Target, an NTF2 domain-containing protein from rosids: MAASIPEAPIPPPDVVGNAFVHQYYLILHQSPELVHRFYQDDSKLGRPEEGGIMSTTTTMHAINEKILSLGYGEFRAEITTVDSQESYDGGVLVLVTGYLTGNDNVRQKFTQSFFLAPQDKGYFVLNDVFRYVDDAKLQNGNLMLSIVLKVQPLLTRVRDG

Starting nanobody, numbered sequentially along the chain: QVQLVESGGGSVQPGESLRLSCQASGRISSLFVMAWYRQAPGKQRELVARIFHDGTTNYGDSAWGRFTISRDNTRNTVYLQMTSLNVEDTAVYYCNGLRTSRGARFGFELYWGRGTQVTVSS

The two are predicted to dock like this:
Amino acid sequence: MAASIPEAPIPPPDVVGNAFVHQYYLILHQSPELVHRFYQDDSKLGRPEEGGIMSTTTTMHAINEKILSLGYGEFRAEITTVDSQESYDGGVLVLVTGYLTGNDNVRQKFTQSFFLAPQDKGYFVLNDVFRYVDDAKLQNGNLMLSIVLKVQPLLTRVRDG
Amino acid sequence: QVQLVESGGGSVQPGESLRLSCQASGRISSLFVMAWYRQAPGKQRELVARIFHDGTTNYGDSAWGRFTISRDNTRNTVYLQMTSLNVEDTAVYYCNGLRTSRGARFGFELYWGRGTQVTVSS
């Protein structure tokens, strides 16, 4: 008989994602000068720049400079969804949607993806990709989605019923 | 560190109820999440229910509609109220707690109890 002792369970991906998101955005707001410590030198931090181009920043030092330049201490996060999946080599993929709200109470919708790579008794952020979700396209054109849709029609009209 | 001690297990007949308790010890009275898992012989440990520090709960498929997790922060205790028990609920039930590190290094400390046996048989 093989005497297999079960390994001590690690936290499931959805617990990891929820706990990480809670801590990350709290620190981002309260102590942005510390946020780079969630990363390592081989981490990649993606942020949109003017013109919509995604910049990629690497090294903890440069990530710190980038985060500070973005002024996150002036914002608080309202998290709408957190989705998590177990991924390659024990990592956890985390998708966040929510809003960043400045001191003027203007809410800006965002999505952000993290890949959390395992480290001793924890995780660090290996990849981080952030985008604001801009609703201007929806204001301008109900037609933006009609190209998507012939399988999924845009619903200005509910139906034939 | 935090020690977790389960109680309330035992033998019951199908249709009966049990309430499990898990008391946490240690310096901090709040954990980010506490949970009940169970393991039947020959099976993998599976989530039964969990409760986050903000009171949000999740339930595993096996617990749906029959079990309720609750938390008493003043006593550092988590409860699992189990109703309508059937023979498939026979397992060792484990209390689990997770504490996150403070600050900007994301780490976990996991705590497990030794388990309490629940047996449902006619």

The site combines a helical face of the target, including Asp14 to Gln23 and Phe38, with a proline-rich loop (Pro9 to Pro12) and the stretch from Gln119 to Tyr123. The nanobody's CDR1 and CDR2 meet the helical face, while CDR3 reaches all three parts. All structures and outcomes here are model predictions, untested by experiment. Each step is compared with the baseline, the best design up to that point.

## Step 1: positions 32, 105 and 106

Phe32Tyr/Arg105Pro/Phe106Lys is predicted to diminish binding sharply. The variant has no reliable placement on the target. In the starting design, CDR1's Phe32 lies against target Asn18, Ala19 and His22. In CDR3, Arg105 hydrogen-bonds to the target's Asp120 backbone, and Phe106 sits among target Ala19, Phe20, Gln23, Phe38 and Tyr123. Lysine's charge probably suits that largely nonpolar pocket poorly, though any of the swaps could contribute.

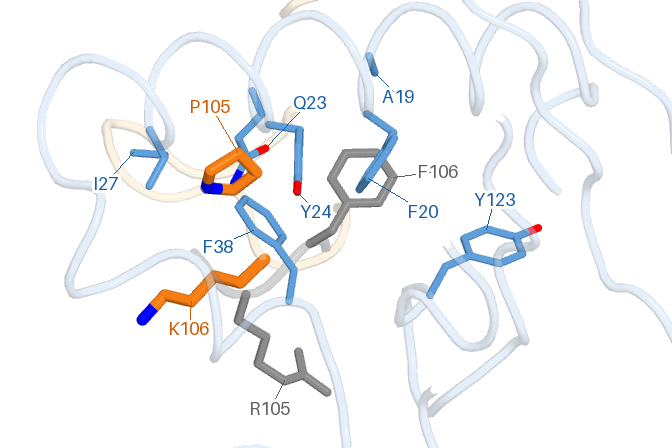
Phe106Lys and Arg105Pro overlaid on the earlier pose near target Phe20, Phe38 and Tyr123, with old side chains gray, new ones orange and target residues blue. The close-ups each come from a single predicted structure, whose polar contacts are dashed; the description keeps to bonds found in a majority of the models.

## Step 2: position 100

With Thr100Ile, predicted binding is reduced. The CDR3 threonine only grazes target Ala19 and Gln23, whereas isoleucine presses against Gln23. The pose shifts, and binder Arg105 gains a hydrogen bond to target Gln119. These added contacts do not explain the loss.

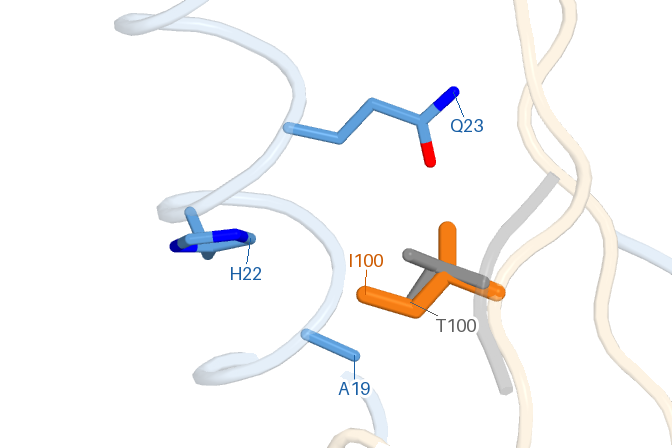
Thr100Ile beside target Ala19, His22 and Gln23.

## Step 3: position 52

Phe52Tyr is predicted to boost binding and enters the baseline. In CDR2, phenylalanine hardly reaches target Asn18, while tyrosine rests against it and forms a hydrogen bond. The added hydroxyl, a natural partner for an amide, is the likely source of the gain.

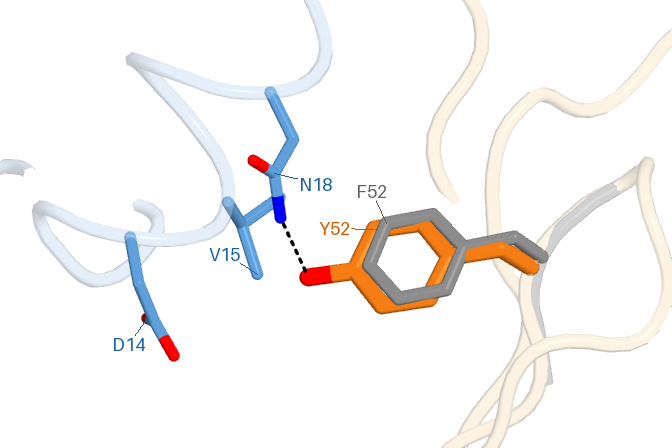
Phe52Tyr with target Asp14, Val15 and Asn18.

## Step 4: positions 32, 50 and 103

Predicted binding is greatly reduced by Phe32Tyr/Arg50Ile/Gly103Ser. The nanobody adopts a different pose, with Tyr32 against target Gln23, Leu26 and Ile27. CDR2's Arg50 gives up its salt bridge to target Asp14 and its contact with Val15, and the isoleucine merely brushes His22. Ser103 makes no lasting contact, where the glycine backbone bonded to target Gln23. Losing these polar anchors together may explain the move.

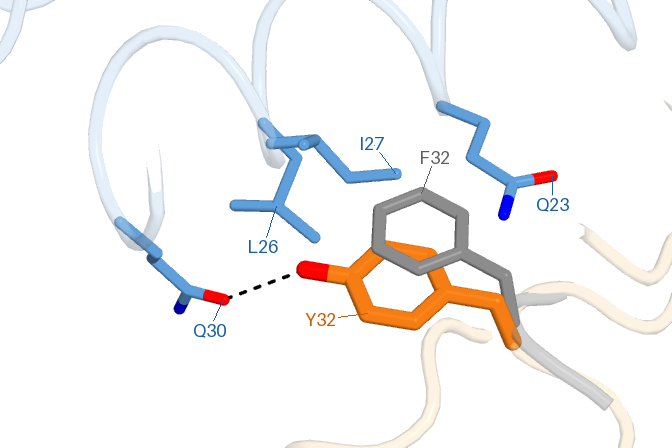
Phe32Tyr near target Gln23, Leu26 and Ile27, with the old binder overlaid on the new pose.

## Step 5: positions 103, 106 and 110

Gly103Tyr/Phe106Val/Leu110Phe is predicted to diminish binding severely. No dependable pose emerges. Valine may underfill the pocket that holds Phe106, while new rings could crowd Gly103's approach to target Gln23 and Leu110's place against target Pro9 and Pro11. These possibilities cannot be separated.

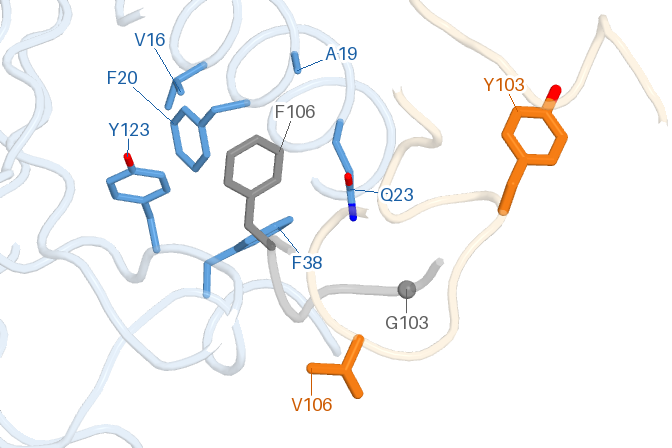
Phe106Val and Gly103Tyr overlaid on the earlier pose, near target Phe20, Gln23 and Phe38.

## Step 6: position 108

Phe108Leu leaves predicted binding essentially unchanged, and the baseline keeps phenylalanine. Leucine retains the backbone hydrogen bond with target Lys121 and the contact with Tyr123, but loses Pro11, Val16 and Gly122. Binder Tyr52 also stops resting against target Asn18. An aromatic ring therefore seems dispensable at this CDR3 position when a sizeable hydrophobic side chain replaces it.

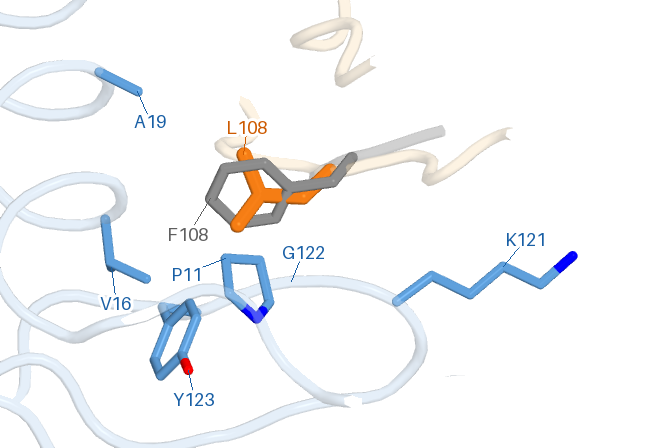
Phe108Leu among target Pro11, Val16, Lys121 and Tyr123.

## Step 7: positions 106, 107 and 108

For Phe106Trp/Gly107Arg/Phe108Thr, predicted binding is much reduced. Tryptophan reaches more of the target, adding Val16 and Gln23, but loses the backbone hydrogen bond with Tyr123. Arg107 lies against target Lys121, bringing like charges close, and Thr108 keeps only its backbone bond to that lysine. Binder Arg105 also loses its bond to target Asp120. Extra bulk at 106 may disturb the loop's backbone pairing, though no swap is isolated.

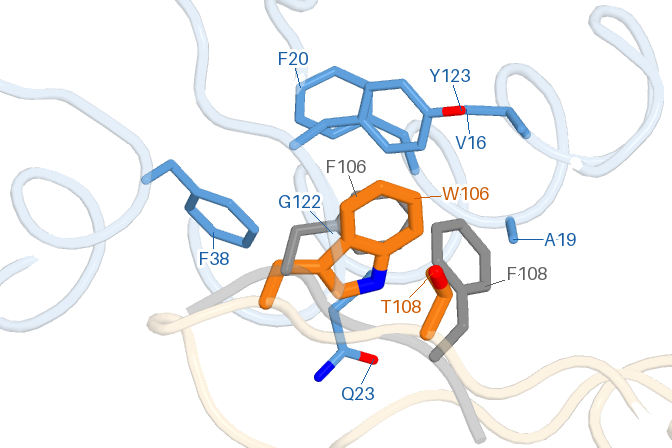
Phe106Trp and Phe108Thr near target Val16, Phe20, Phe38 and Tyr123.

## Step 8: positions 53 and 107

Predicted binding is improved by His53Phe/Gly107Thr, and both swaps carry forward. In CDR2, phenylalanine keeps histidine's contact with target His22. Threonine settles against target Lys121 and Gly122, which glycine only skimmed, although binder Arg105 loses its bond to target Asp120. Threonine favors an extended backbone and may steady this part of CDR3, but either swap could supply the gain.

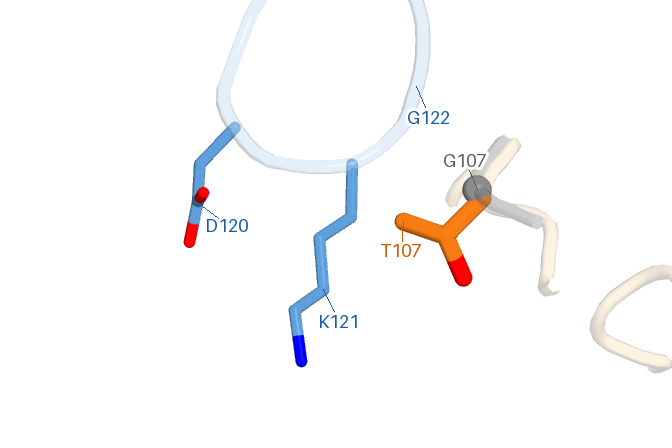
Gly107Thr alongside target Asp120, Lys121 and Gly122.

## Step 9: positions 52, 103 and 106

Tyr52Lys/Gly103Tyr/Phe106Leu is predicted to diminish binding greatly. Lys52 trades the hydrogen bond with target Asn18 for a salt bridge to Asp14. Tyr103 loses the backbone bond to target Gln23 and scarcely meets Ile27 and Arg37. Leu106 keeps its backbone pairing but no longer reaches target Phe38, while binder Phe108 gains target Ala19. The new contacts apparently cannot offset the losses.

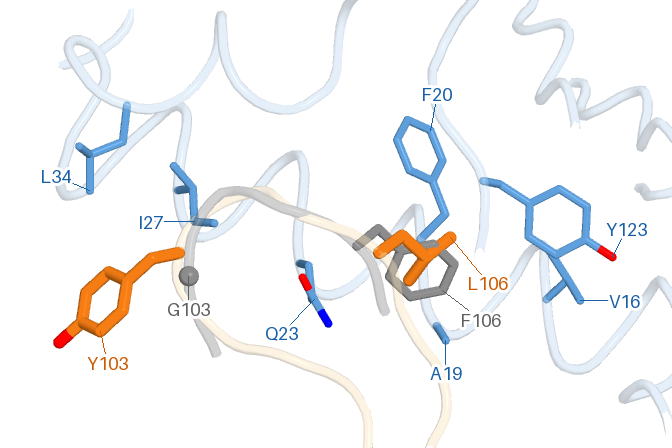
Phe106Leu and Gly103Tyr near target Phe20, Gln23, Ile27 and Tyr123.

## Step 10: positions 102 and 106

With Arg102Asn/Phe106Met, predicted binding is reduced. Both residues at 102 only graze target Gln23. Methionine keeps the backbone bond with target Tyr123 and adds contact with Gln23, but no longer nestles against Tyr123. Nearby, binder Ala104 gains target Arg37, and binder Phe108 exchanges target Gly122 for Val16 and Ala19. A flexible chain may fill the aromatic pocket less well than a ring, though the lost charge at 102 could also matter.

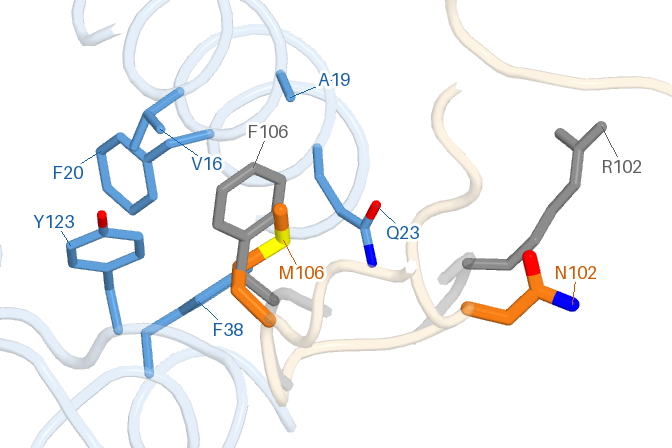
Phe106Met and Arg102Asn with target Phe20, Gln23, Phe38 and Tyr123.

## Step 11: positions 98, 102 and 108

Leu98Phe/Arg102Lys/Phe108Tyr is predicted to boost binding and becomes the baseline. Leucine at this CDR3 position meets only target Pro11, while phenylalanine spans Pro11, Val15 and Ala19. Binder Val33 now also meets target Val15. Lys102 remains peripheral, and Tyr108 preserves phenylalanine's contacts. Better coverage of the nonpolar patch by Phe98 is a plausible explanation, but the swaps are not tested separately.

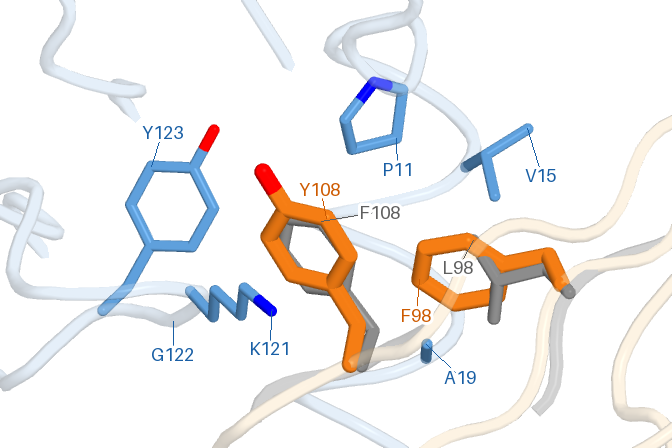
Phe108Tyr and Leu98Phe among target Pro11, Val15, Ala19 and Tyr123.

## Step 12: positions 50, 106 and 110

Predicted binding is sharply reduced with Arg50Tyr/Phe106Lys/Leu110Trp. The complex cannot be modelled with confidence. Tyrosine cannot reproduce Arg50's salt bridge to target Asp14, lysine again brings charge to a residue that occupied a nonpolar pocket, and tryptophan may be too large beside target Pro9 and Ile10. Any of these could be responsible.

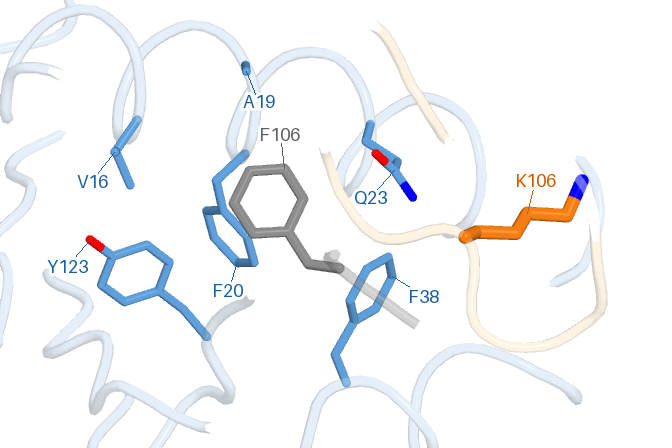
Phe106Lys overlaid on the earlier pose, near target Ala19, Phe20, Phe38 and Tyr123.

## Step 13: positions 52, 101 and 103

Tyr52Ser/Ser101Lys/Gly103Leu is predicted to diminish binding. Ser52 loses the contact with target Asn18, probably because its hydroxyl cannot reach. Lys101 keeps the backbone bond to target Gln23, but Leu103 loses its own and only skims Gln23 and Ile27. Binder Ala104 gains target Arg37, while binder Thr107 parts from target Lys121. The missing hydrogen bonds are the likeliest cause.

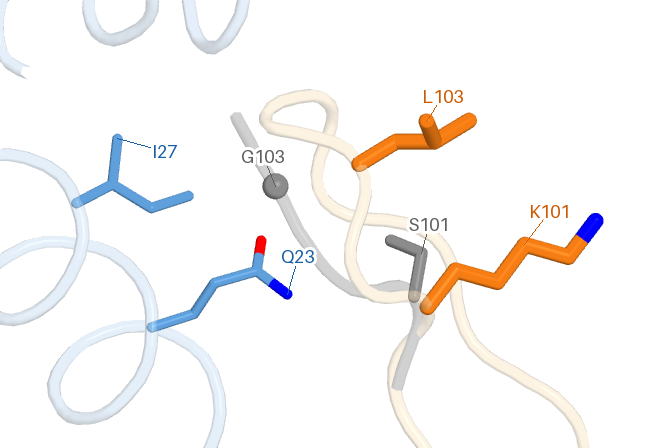
Gly103Leu and Ser101Lys beside target Gln23 and Ile27.

## Step 14: position 98

Phe98Trp alone leaves predicted binding greatly reduced. The larger ring keeps target Pro11 but loses Val15 and Ala19, and binder Val33 also loses target Val15. This suggests a space that phenylalanine fills well and that tryptophan is too bulky to settle into.

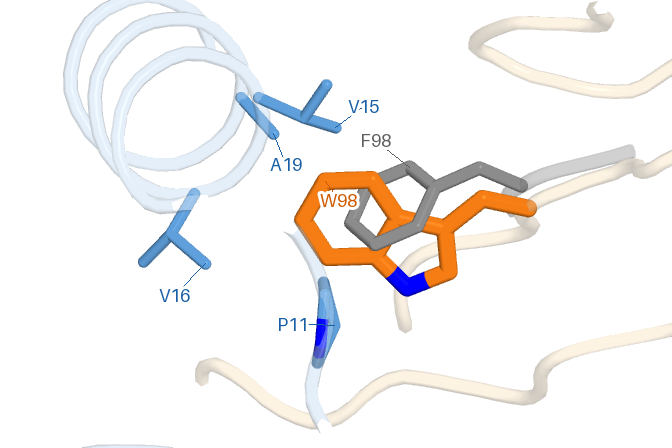
Phe98Trp with target Pro11, Val15, Val16 and Ala19.

## Step 15: positions 105 and 108

Arg105Leu/Tyr108Ser is predicted to diminish binding substantially. In this baseline the backbone of Arg105 bonds to target Gln23, and leucine preserves that bond. Ser108 keeps its backbone bond with target Lys121 and touches Tyr123, but loses the close fit against Pro11, Lys121 and Gly122. Binder Thr107 also loses target Lys121, while binder Phe106 gains target Val16. Since leucine is tolerated at 108 with similar contacts, serine's small size and polarity may matter, as may the loss of Arg105.

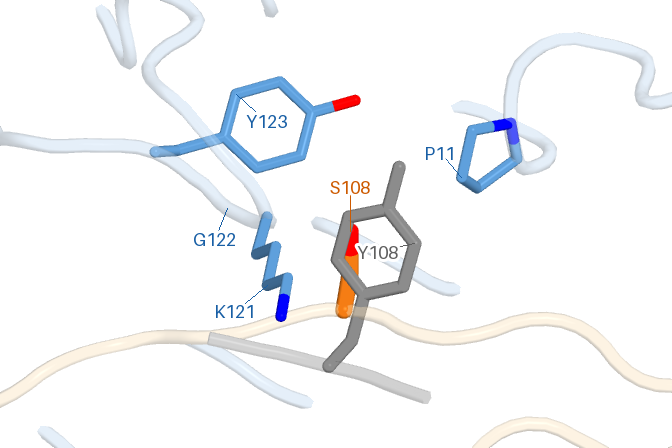
Tyr108Ser near target Pro11, Lys121, Gly122 and Tyr123.

## The resulting design

The best design comes from step 11 and carries Phe52Tyr/His53Phe/Leu98Phe/Arg102Lys/Gly107Thr/Phe108Tyr. Its predicted binding is greatly improved over the start, and its interface is modelled with confidence.

Final sequence: QVQLVESGGGSVQPGESLRLSCQASGRISSLFVMAWYRQAPGKQRELVARIYFDGTTNYGDSAWGRFTISRDNTRNTVYLQMTSLNVEDTAVYYCNGFRTSKGARFTYELYWGRGTQVTVSS

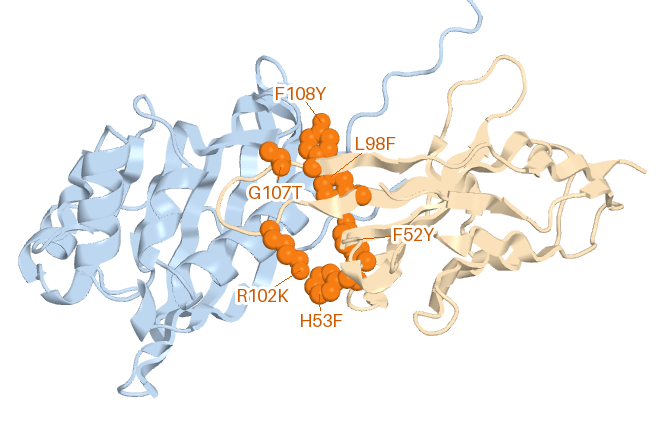
The whole final complex, with the target pale blue, the binder pale orange and side chains that differ from the start as orange spheres.

## What this target wants

The predictions favor a CDR3 that combines backbone hydrogen bonds with well-sized hydrophobic side chains. Binder Phe106 fills the pocket of target Ala19, Phe20, Phe38 and Tyr123, and Phe98 covers target Pro11, Val15 and Ala19. Position 108 accepts phenylalanine, tyrosine or leucine. The backbones of binder residues 104, 106 and 108 bond to those of target Phe38, Tyr123 and Lys121, respectively, while those of 101, 103 and 105 engage target Gln23. Binder Thr107 rests along target Lys121 and Gly122, and Leu110 along target Pro9 and Ile10.

On the helical face, the favored arrangement pairs binder Tyr52 with target Asn18, Arg50 with target Asp14, and the rings of Phe32 and Phe53 with target His22.

The clearest things to avoid are tryptophan at 98 and isoleucine at 100, each unfavorable alone. Replacing Phe32, Arg50, Gly103, Phe106 or Leu110, or putting a small polar residue at 108, always accompanies reduced predicted binding, though only in combination with other swaps. Added bulk is favored only where it fits and leaves the surrounding hydrogen bonds and contacts largely intact.